# Mutational analysis of a minibinder against a DUF2911 domain-containing protein

The target was a DUF2911 domain-containing protein from Bacteroidota, and the chain used may be a single domain of it. "DUF" marks a domain of unknown function. The binder was a 65-residue helical minibinder.

Target sequence: MACNNTPQNEADHAAHQHQEPASGETNTAKPKSPRMQAMANIGATHIHIDYSAPSVRGRNIWNGLVAYDQVWVTGAHKATSVDFSTDVMINGETIPKGKYGFFTIPGEQEWVLILNKNHEQHLADDYDPALDVLRVTVQPQLLSENVEMLQYEVIPGMDKAGKIAVSWEKIKVELPVSGS

Starting binder sequence: QTLEEEVEKDFYKVLKEAKKLGYSTDQEIAIYILKYFYKKGKKRYKKLRKLLKEKEPSLYEYMEY

Predicted starting complex, target first:
Amino acid sequence: MACNNTPQNEADHAAHQHQEPASGETNTAKPKSPRMQAMANIGATHIHIDYSAPSVRGRNIWNGLVAYDQVWVTGAHKATSVDFSTDVMINGETIPKGKYGFFTIPGEQEWVLILNKNHEQHLADDYDPALDVLRVTVQPQLLSENVEMLQYEVIPGMDKAGKIAVSWEKIKVELPVSGS
Amino acid sequence: QTLEEEVEKDFYKVLKEAKKLGYSTDQEIAIYILKYFYKKGKKRYKKLRKLLKEKEPSLYEYMEY
């Protein structure tokens, strides 16, 4: 009587992993960053974030893969978009309803968080600061636990207050938002 | 001449500089090259990614998201 059936189950899962490679890449290409969504209501405003989530994969992220003081897609592949269902207030400014590209400028002491009119680009290759509608300087938070896959969150607070957060590796930054 | 030719010339120059400084791992070399090219603007960085994908795949692997 054989009690060990685990190998057969693992073989079935391995067979599902032999998909055709992406156009122009070899079969040894690294996994793509999956497309993810984060969403919640803040007050009466629905906020929807669409992003690609890179993983650390044992790399030096801050001031290594991601340079300080340079604009960064804060994601991978197709740029991160943030869609507000109503006008919102951020840092004392009214931001009209609609979809924006979300970018950052990481720094050791401060990060700049950016909403930009151009949400349709690869990485930040076509980033144009003339299309910024918002720049907010924030302090990064140091995390005690590694966040292997980049994660956005929409976090409702009290009344119509809340925040958008992004975490990766051991850094988290937050953008306070007031909904309608 | 062309932007592609300029980027290739700069890449191999900077690669040689990195090796002379004692950088030997793909991560060390990739970080040195990235810091040079981040200052050069988005068009040159885009051309660098294409060059590395074609001619230096181990460095490209480090830089790919």

The site was built from target loops. One stretch, Asn60 to Val73, combined exposed backbone with a hydrophobic surface that included Leu65, Val66, Ala67 and Trp72. Basic residues Lys32, Arg57 and Arg59 lay on one side; His122, Leu123 and the acidic pair Asp125 and Asp126 lay on another.

In the starting model, binder helix 2 ran along the first stretch through Gln27, Ile31, Lys35 and Tyr38. Helix 3 placed binder Lys42 and Arg49 near the acidic loop. At the C-terminus, binder Glu64 paired with the target's Lys32, and binder Tyr65 sat among Pro54, Leu65, Trp72, Ala76 and Leu123 of the target.

All structures and binding outcomes below were computed, not measured. Each mutant was compared with the incumbent, the best design so far.

## 1. Mutant L34I/R49K

The double mutant L34I/R49K was predicted to bind worse than the starting design, which remained the incumbent. Binder Leu34, on helix 2, had only grazed the target's Gly64 and Leu65. Binder Arg49, on helix 3, had rested on Leu123 and formed a salt bridge with Asp125. Neither new side chain was placed reliably. Lysine keeps the positive charge, so charge alone does not explain the result, and the two mutations were not separated.

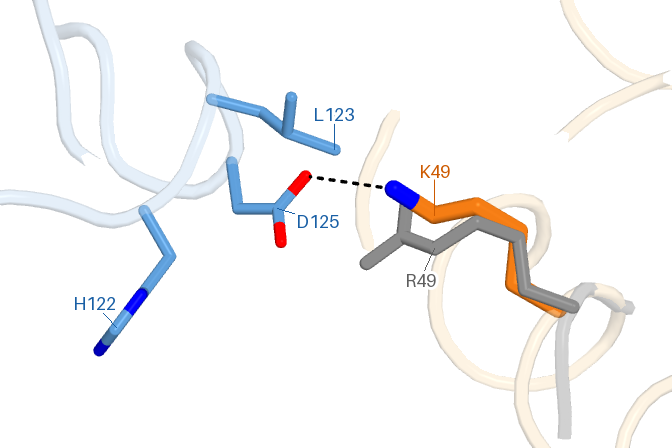
Close-up of R49K, with the old side chain in gray, the new one in orange and target residues His122, Leu123 and Asp125 in blue. Each close-up shows one of several predicted models, with close polar atoms joined by dashes; the discussion ignores those that don't recur across predictions.

## 2. Mutant Y38H/E61K

For Y38H/E61K, predicted binding was reduced, and the incumbent was kept. Binder Tyr38, on helix 2, had hydrogen-bonded to the backbone of the target's Leu65 and lain against Ala67 and Gln70. Binder Glu61, on helix 4, had made marginal contact with Arg57. The model gave no dependable position for either replacement. E61K put a positive charge near a basic target residue, which probably did not help, but the pair leaves each mutation's share unknown.

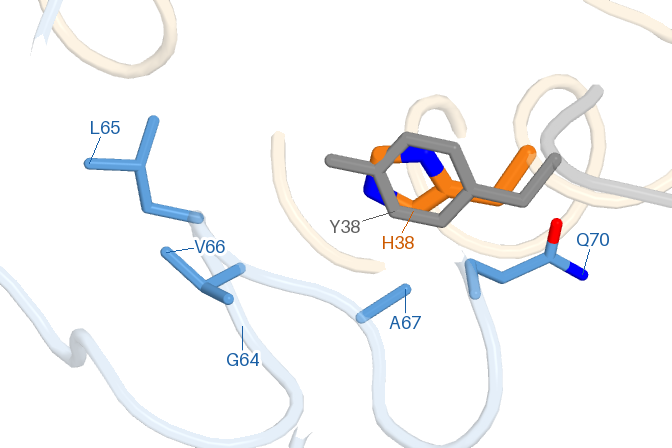
Close-up of Y38H near target residues Gly64, Leu65, Val66, Ala67 and Gln70.

## 3. Mutant L34K/S58K

The mutant L34K/S58K came out ahead in the prediction and became the incumbent. Binder Lys34 hydrogen-bonded to the backbone of the target's Leu65, where leucine had made only slight contact. A plausible reason is that lysine brought a polar group to exposed backbone. Binder position 58, on helix 4, had no steady target contact before or after. Binder Tyr65 also gained contact with Val66 and Val73, while Tyr38 lost its hydrogen bond to Leu65. The gain belongs to the pair.

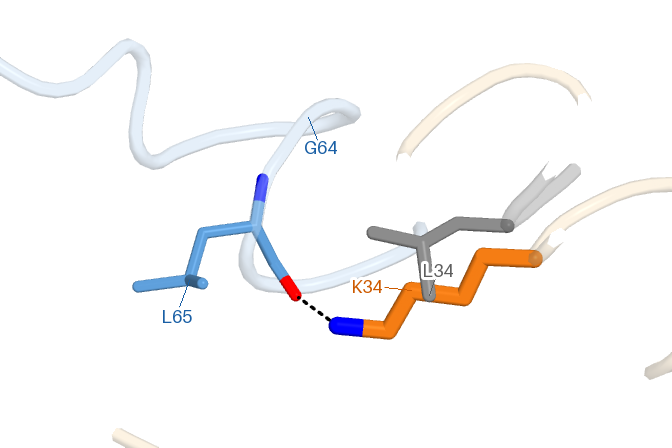
Close-up of L34K near target residues Gly64 and Leu65.

## 4. Mutant Q27N

The single mutation Q27N was predicted to weaken binding, so the L34K/S58K design stayed the incumbent. Binder Gln27, near the start of helix 2, had touched the target's Arg59 and Asn60 and hydrogen-bonded to the backbone of Asn60. Asn27 kept only the contact with Arg59. Asparagine has the same amide group on a shorter side chain, so lost reach is the likely reason. Hydrogen bonds from the binder's Lys42 and from the backbone of its Tyr65 also disappeared.

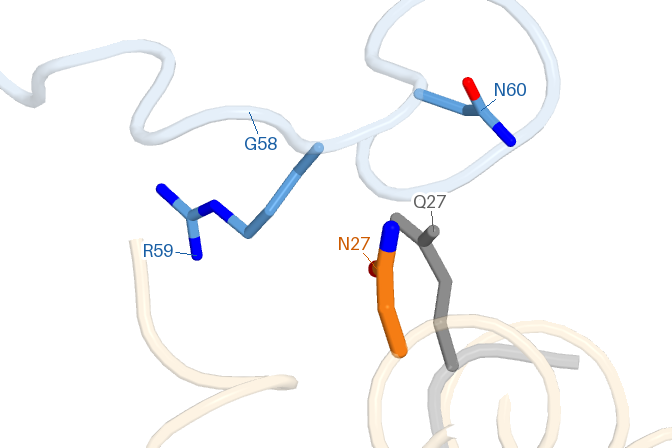
Close-up of Q27N near target residues Gly58, Arg59 and Asn60.

## 5. Mutant K34E/K42L

With K34E/K42L, the mutant fell far behind in the prediction, and the incumbent was unchanged. Binder Lys34 had hydrogen-bonded to the backbone of the target's Leu65, and binder Lys42, on helix 3, to that of Tyr127. Neither replacement could be placed with confidence. Leucine cannot form a side-chain hydrogen bond, which may have contributed at position 42; the effect of the charge reversal at position 34 cannot be separated from it.

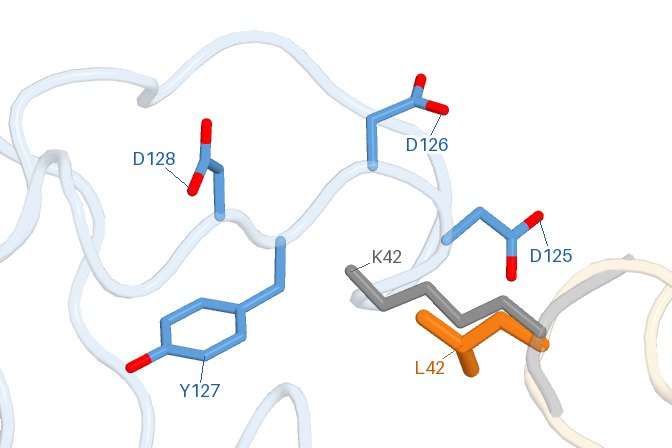
Close-up of K42L, with the variant laid onto the earlier design's pose, near target residues Asp125, Asp126, Tyr127 and Asp128.

## 6. Mutant E61K/E64L

The pair E61K/E64L was predicted to bind far worse and was not carried forward. In the incumbent, binder Glu61 formed salt bridges with the target's Lys32 and Arg57. Binder Glu64, in the C-terminal loop, only brushed Arg59, Leu65, His77 and His122. Both new side chains were poorly defined. Lysine at position 61 would face like charges, a probable source of repulsion, though the contribution of E64L remained unresolved.

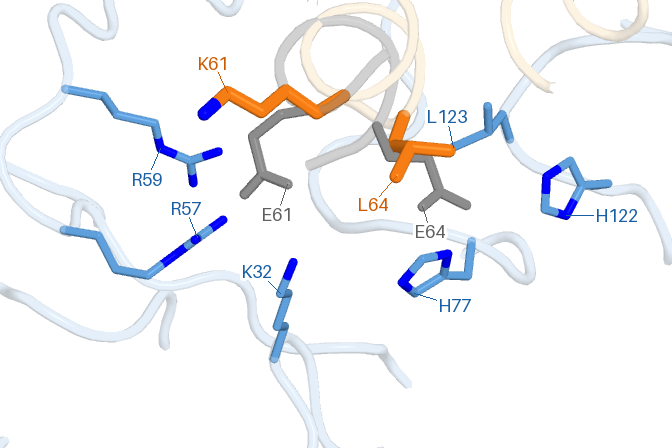
Close-up of E64L and E61K near target residues Lys32, Arg57, Arg59, His77, His122 and Leu123.

## 7. Mutant K34F/Y38H

Predicted binding was reduced by K34F/Y38H, and the incumbent held its place. Binder Phe34 lost the hydrogen bond to the backbone of the target's Leu65 and scarcely met Gly64. Binder His38 kept contact with Ala67 but lost Gln70. Phenylalanine has no polar side-chain group to replace lysine's hydrogen bond, a likely part of the loss. New contacts from the binder's Tyr62 and Glu64 did not offset it in the prediction.

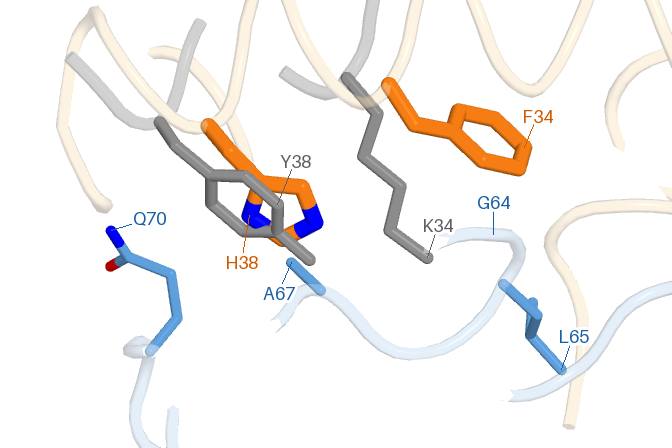
Close-up of Y38H and K34F near target residues Gly64, Leu65, Ala67 and Gln70.

## 8. Mutant Q27E/I31P

The mutant Q27E/I31P came out far behind in the prediction, leaving the incumbent in place. Binder Gln27 had bonded to the backbone of the target's Asn60, and binder Ile31, one turn further along helix 2, had covered Gly64. The model lacked a trustworthy position for either new residue. Proline commonly disrupts helices, so I31P may have disturbed helix 2, but Q27E changed at the same time.

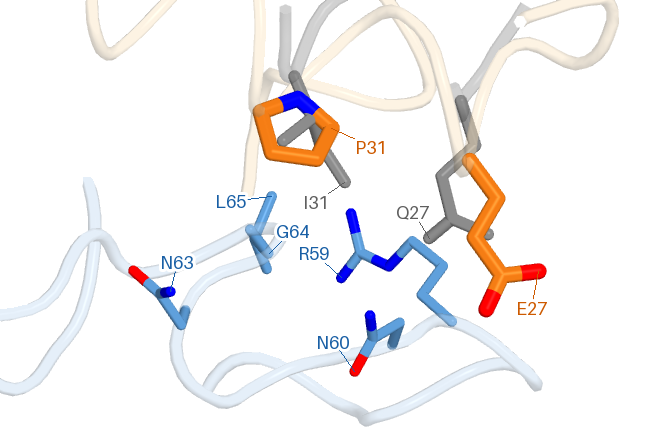
Close-up of Q27E and I31P near target residues Arg59, Asn60, Asn63, Gly64 and Leu65.

## 9. Mutant I31S/R49K

I31S/R49K was predicted to weaken binding greatly, and the incumbent was retained. Binder Ile31 had lain against the target's Gly64, while binder Arg49 had contacted Leu123 and paired with Asp125. Neither substitute had a well-defined placement. Serine is smaller and more polar than isoleucine, which would reduce hydrophobic contact. The model does not show how much of the loss came from R49K.

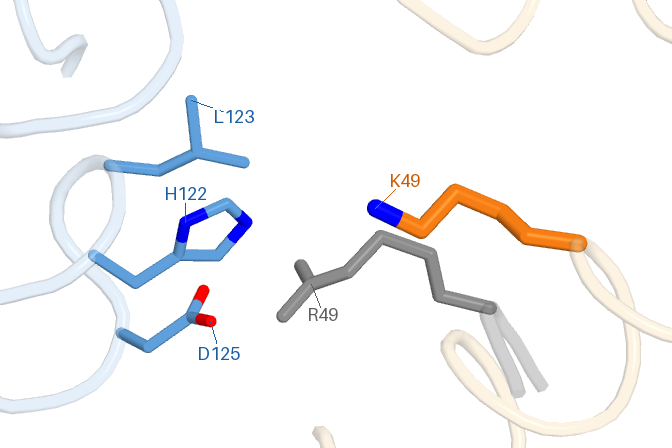
Close-up of R49K near target residues His122, Leu123 and Asp125.

## 10. Mutant I31G/E64M

Against the incumbent, I31G/E64M was predicted to bind worse, and it was set aside. Binder Gly31 had no steady contact with the target, as might be expected without a side chain to cover Gly64. The backbone of binder Met64 hydrogen-bonded to Arg59, whereas the backbone hydrogen bonds of binder Tyr65 to Arg57 and Arg59 were lost. The whole pose shifted, so the result cannot be assigned to one position.

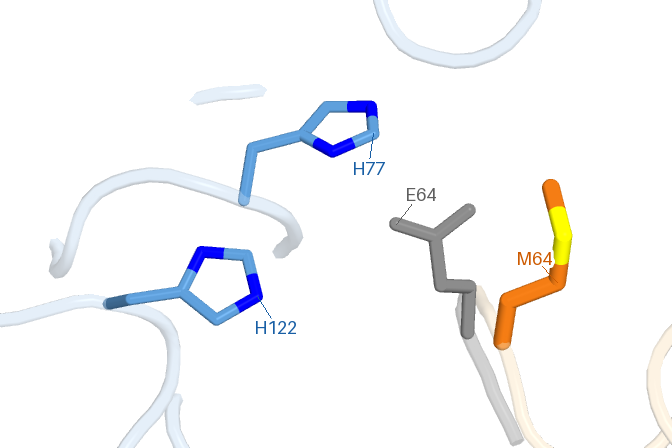
Close-up of E64M near target residues His77 and His122.

## 11. Mutant K34Y/K42R

The mutant K34Y/K42R fell behind in the prediction, and the incumbent continued. Binder Arg42 preserved the hydrogen bond to the backbone of the target's Tyr127 and added contact with Asp125. Binder Tyr34, however, had no steady contact, and the hydrogen bond from Lys34 to Leu65 was gone. That loss may have mattered, but binder Tyr65 also moved away from Val66 and Val73, and the mutations were not isolated.

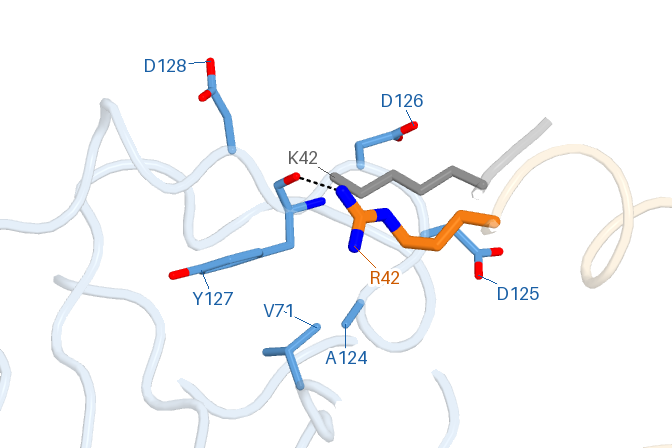
Close-up of K42R near target residues Val71, Ala124, Asp125, Asp126, Tyr127 and Asp128.

## 12. Mutant K46R/R49A

For K46R/R49A, predicted binding was sharply reduced, with no change of incumbent. Binder Lys46, on helix 3, had touched the target's Asp125; binder Arg49 had touched Leu123 and formed a salt bridge with Asp125. The new side chains could not be located reliably. Alanine has neither the charge nor the length of arginine, a likely contribution to the loss. K46R kept its charge, but its own effect is unknown.

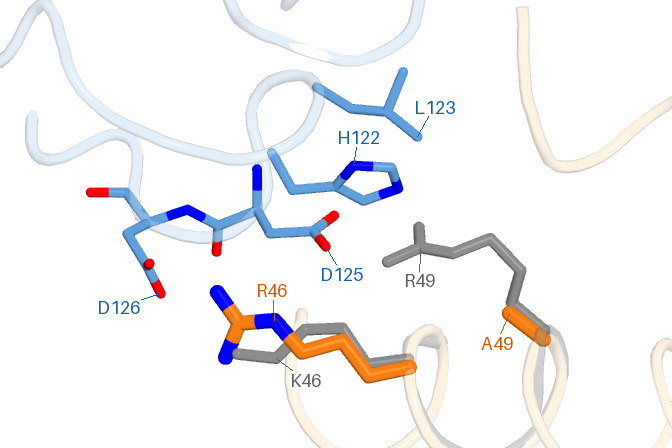
Close-up of K46R and R49A, with the variant laid onto the earlier design's pose, near target residues His122, Leu123, Asp125 and Asp126.

## 13. Mutant E64L/Y65D

The pair E64L/Y65D was predicted to bind worse, so the incumbent stood. Binder Tyr65 had filled a largely hydrophobic surface formed by target residues including Leu65, Val66, Trp72 and Leu123. Asp65 lost those contacts and kept only a backbone hydrogen bond, now to His77. A small, charged side chain is probably a poor substitute for an aromatic ring there. Binder Leu64 did gain contact with Leu65 and Trp72, without rescuing the pair in the prediction.

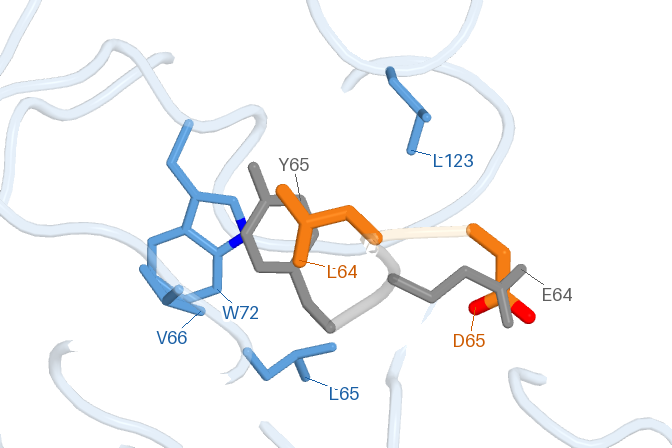
Close-up of Y65D and E64L, with the old binder laid onto the new pose, near target residues Leu65, Val66, Trp72 and Leu123.

## 14. Mutant K35H/K42N

K35H/K42N was predicted to strengthen binding and became the new incumbent. On helix 2, binder Lys35 had contacted the target's Asn63; His35 kept that contact, reached Ala67 and hydrogen-bonded to the backbone of Gly64. On helix 3, binder Asn42 exchanged the bond to Tyr127 for bonds to the backbones of Ala124 and Asp125. Both new side chains are polar, which suits exposed backbone, but the improvement cannot be divided between them.

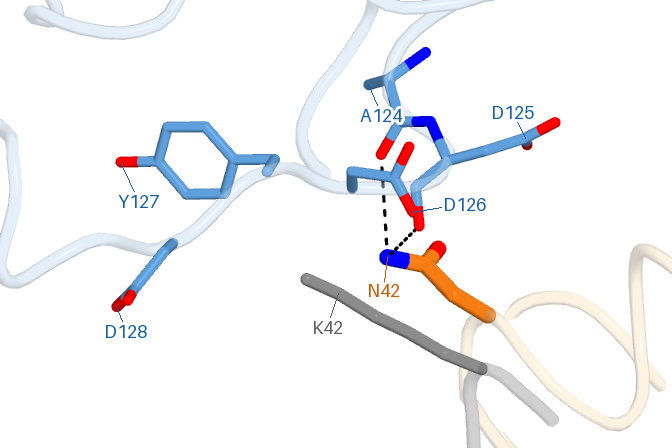
Close-up of K42N near target residues Ala124, Asp125, Asp126, Tyr127 and Asp128.

## 15. Mutant Y38M

With the single mutation Y38M, predicted binding was improved, and the mutant replaced the incumbent. Binder Tyr38 had touched the target's Ala67 and Gln70 and hydrogen-bonded to the backbone of Val71. Met38 touched only Gln70, while binder His35 gained contact with Gly64. These contacts do not clearly explain the gain, since the mutated position itself lost more than it acquired.

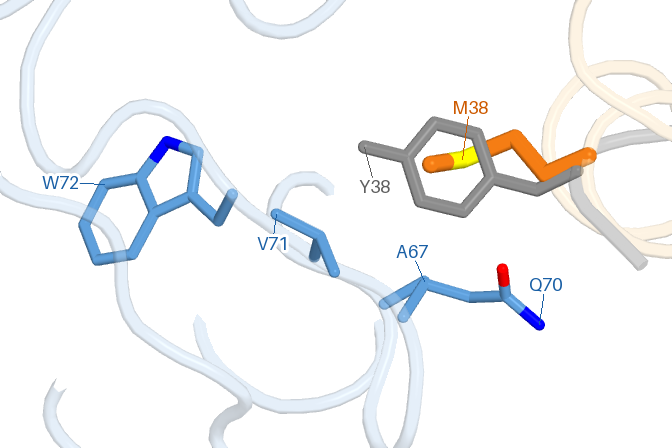
Close-up of Y38M near target residues Ala67, Gln70, Val71 and Trp72.

## 16. Mutant N42Q/R49Y

The mutant N42Q/R49Y was predicted to bind far worse, and the Y38M design remained the incumbent. Binder Gln42 still touched the target's Asp125 and hydrogen-bonded to the backbone of Ala124 instead of Asp125. Binder Tyr49 made no steady contact, so the salt bridge from Arg49 to Asp125 was lost. Tyrosine's lack of positive charge offers a likely partial reason, although N42Q was not tested alone.

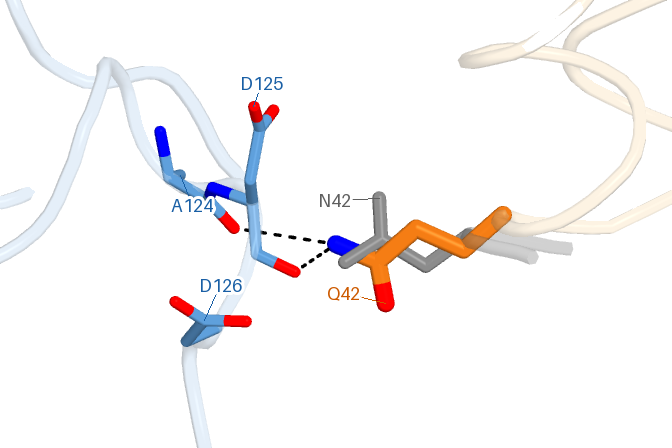
Close-up of N42Q near target residues Ala124, Asp125 and Asp126.

## 17. Mutant H35K/N42K

Restoring both earlier lysines in H35K/N42K came out behind in the prediction, and the incumbent was kept. Binder Lys35 bonded to the target's Asn63 but lost Gly64 and Ala67. Binder Lys42 returned to the backbone of Tyr127 and left Asp125. This agreed with the earlier exchange of the same pair, now with Met38 present. It supports histidine and asparagine together, without showing which mattered more.

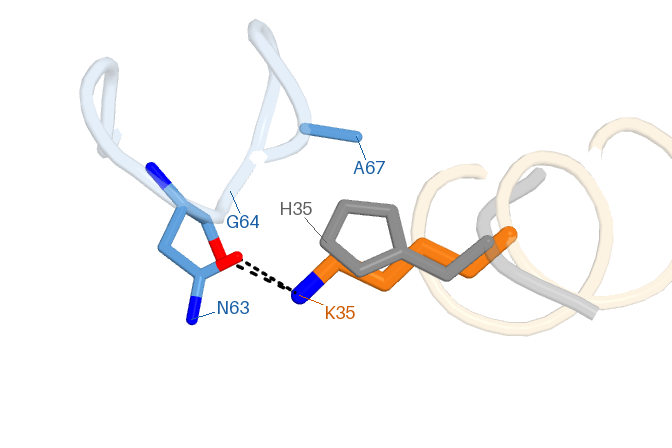
Close-up of H35K near target residues Asn63, Gly64 and Ala67.

## 18. Mutant Q27D/Y65A

Q27D/Y65A was predicted to weaken binding greatly, so the incumbent was unchanged. Binder Asp27 lost both the contact with the target's Arg59 and the hydrogen bond to the backbone of Asn60. Binder Ala65 still met Pro54 and Ala76 but lost Leu65, Val66, Trp72 and Leu123. Alanine's much smaller side chain probably left that surface less covered, though Q27D may also have contributed.

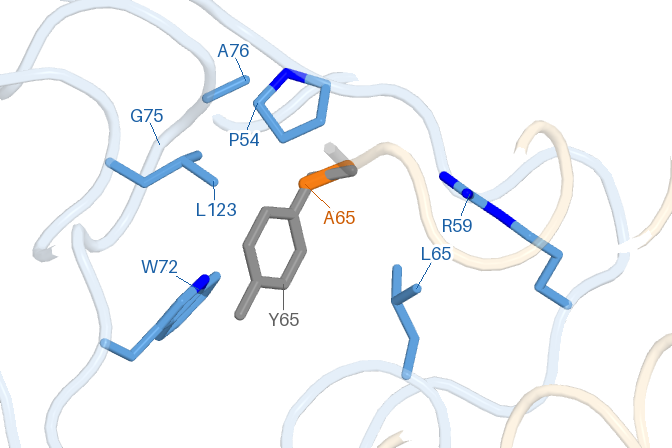
Close-up of Y65A near target residues Pro54, Arg59, Leu65, Trp72, Gly75, Ala76 and Leu123.

## The best design and what the target favors

The overall best was the Y38M mutant, which carried L34K, S58K, K35H, K42N and Y38M relative to the start. It was predicted to bind far better than the starting design, with a confidently modelled interface.

Final binder sequence: QTLEEEVEKDFYKVLKEAKKLGYSTDQEIAIYIKHYFMKKGNKRYKKLRKLLKEKEPKLYEYMEY

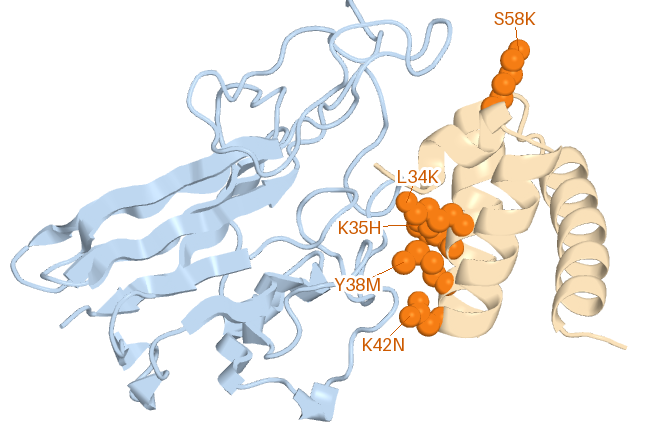
The whole final complex, with the target in pale blue, the binder in pale orange and the side chains that differ from the start as orange spheres.

The predictions favored a binder that combined polar contacts to loop backbone with hydrophobic cover and matched charges. On helix 2, Gln27 was best kept: asparagine alone was predicted to be worse, and the acidic replacements failed in pairs. Ile31 supplied hydrophobic cover over the target's Gly64 and Leu65; proline, serine and glycine all accompanied losses, but never alone. Lysine was favored at position 34, where it reached the backbone of Leu65, although its gain came together with S58K. Lys58 itself had no steady contact to explain a benefit.

Histidine at position 35 and asparagine at position 42 were supported as a pair, by both their introduction and their reversal. Methionine at position 38 was favored over tyrosine in a single mutation, for reasons the contacts leave open. Histidine there appeared only in losing pairs.

Facing the target's acidic loop, Arg49 joined contact with Leu123 to a salt bridge with Asp125. Lysine, alanine and tyrosine all accompanied poorer predictions, so a positive charge alone may not suffice. Lys46 also contacted this loop, but its replacement by arginine was tested only alongside R49A.

At the C-terminal end, Glu61 suited the target's basic Lys32, and lysine there is best avoided, with the caution that it was always tested in pairs. Glu64 hydrogen-bonded to His77 and His122 in the final model; its hydrophobic replacements also came only in losing pairs. Tyr65 filled the surface around Leu65, Trp72 and Leu123, so a large aromatic side chain is the safer choice, and aspartate or alanine is not favored. These preferences remain computational hypotheses until binding is measured.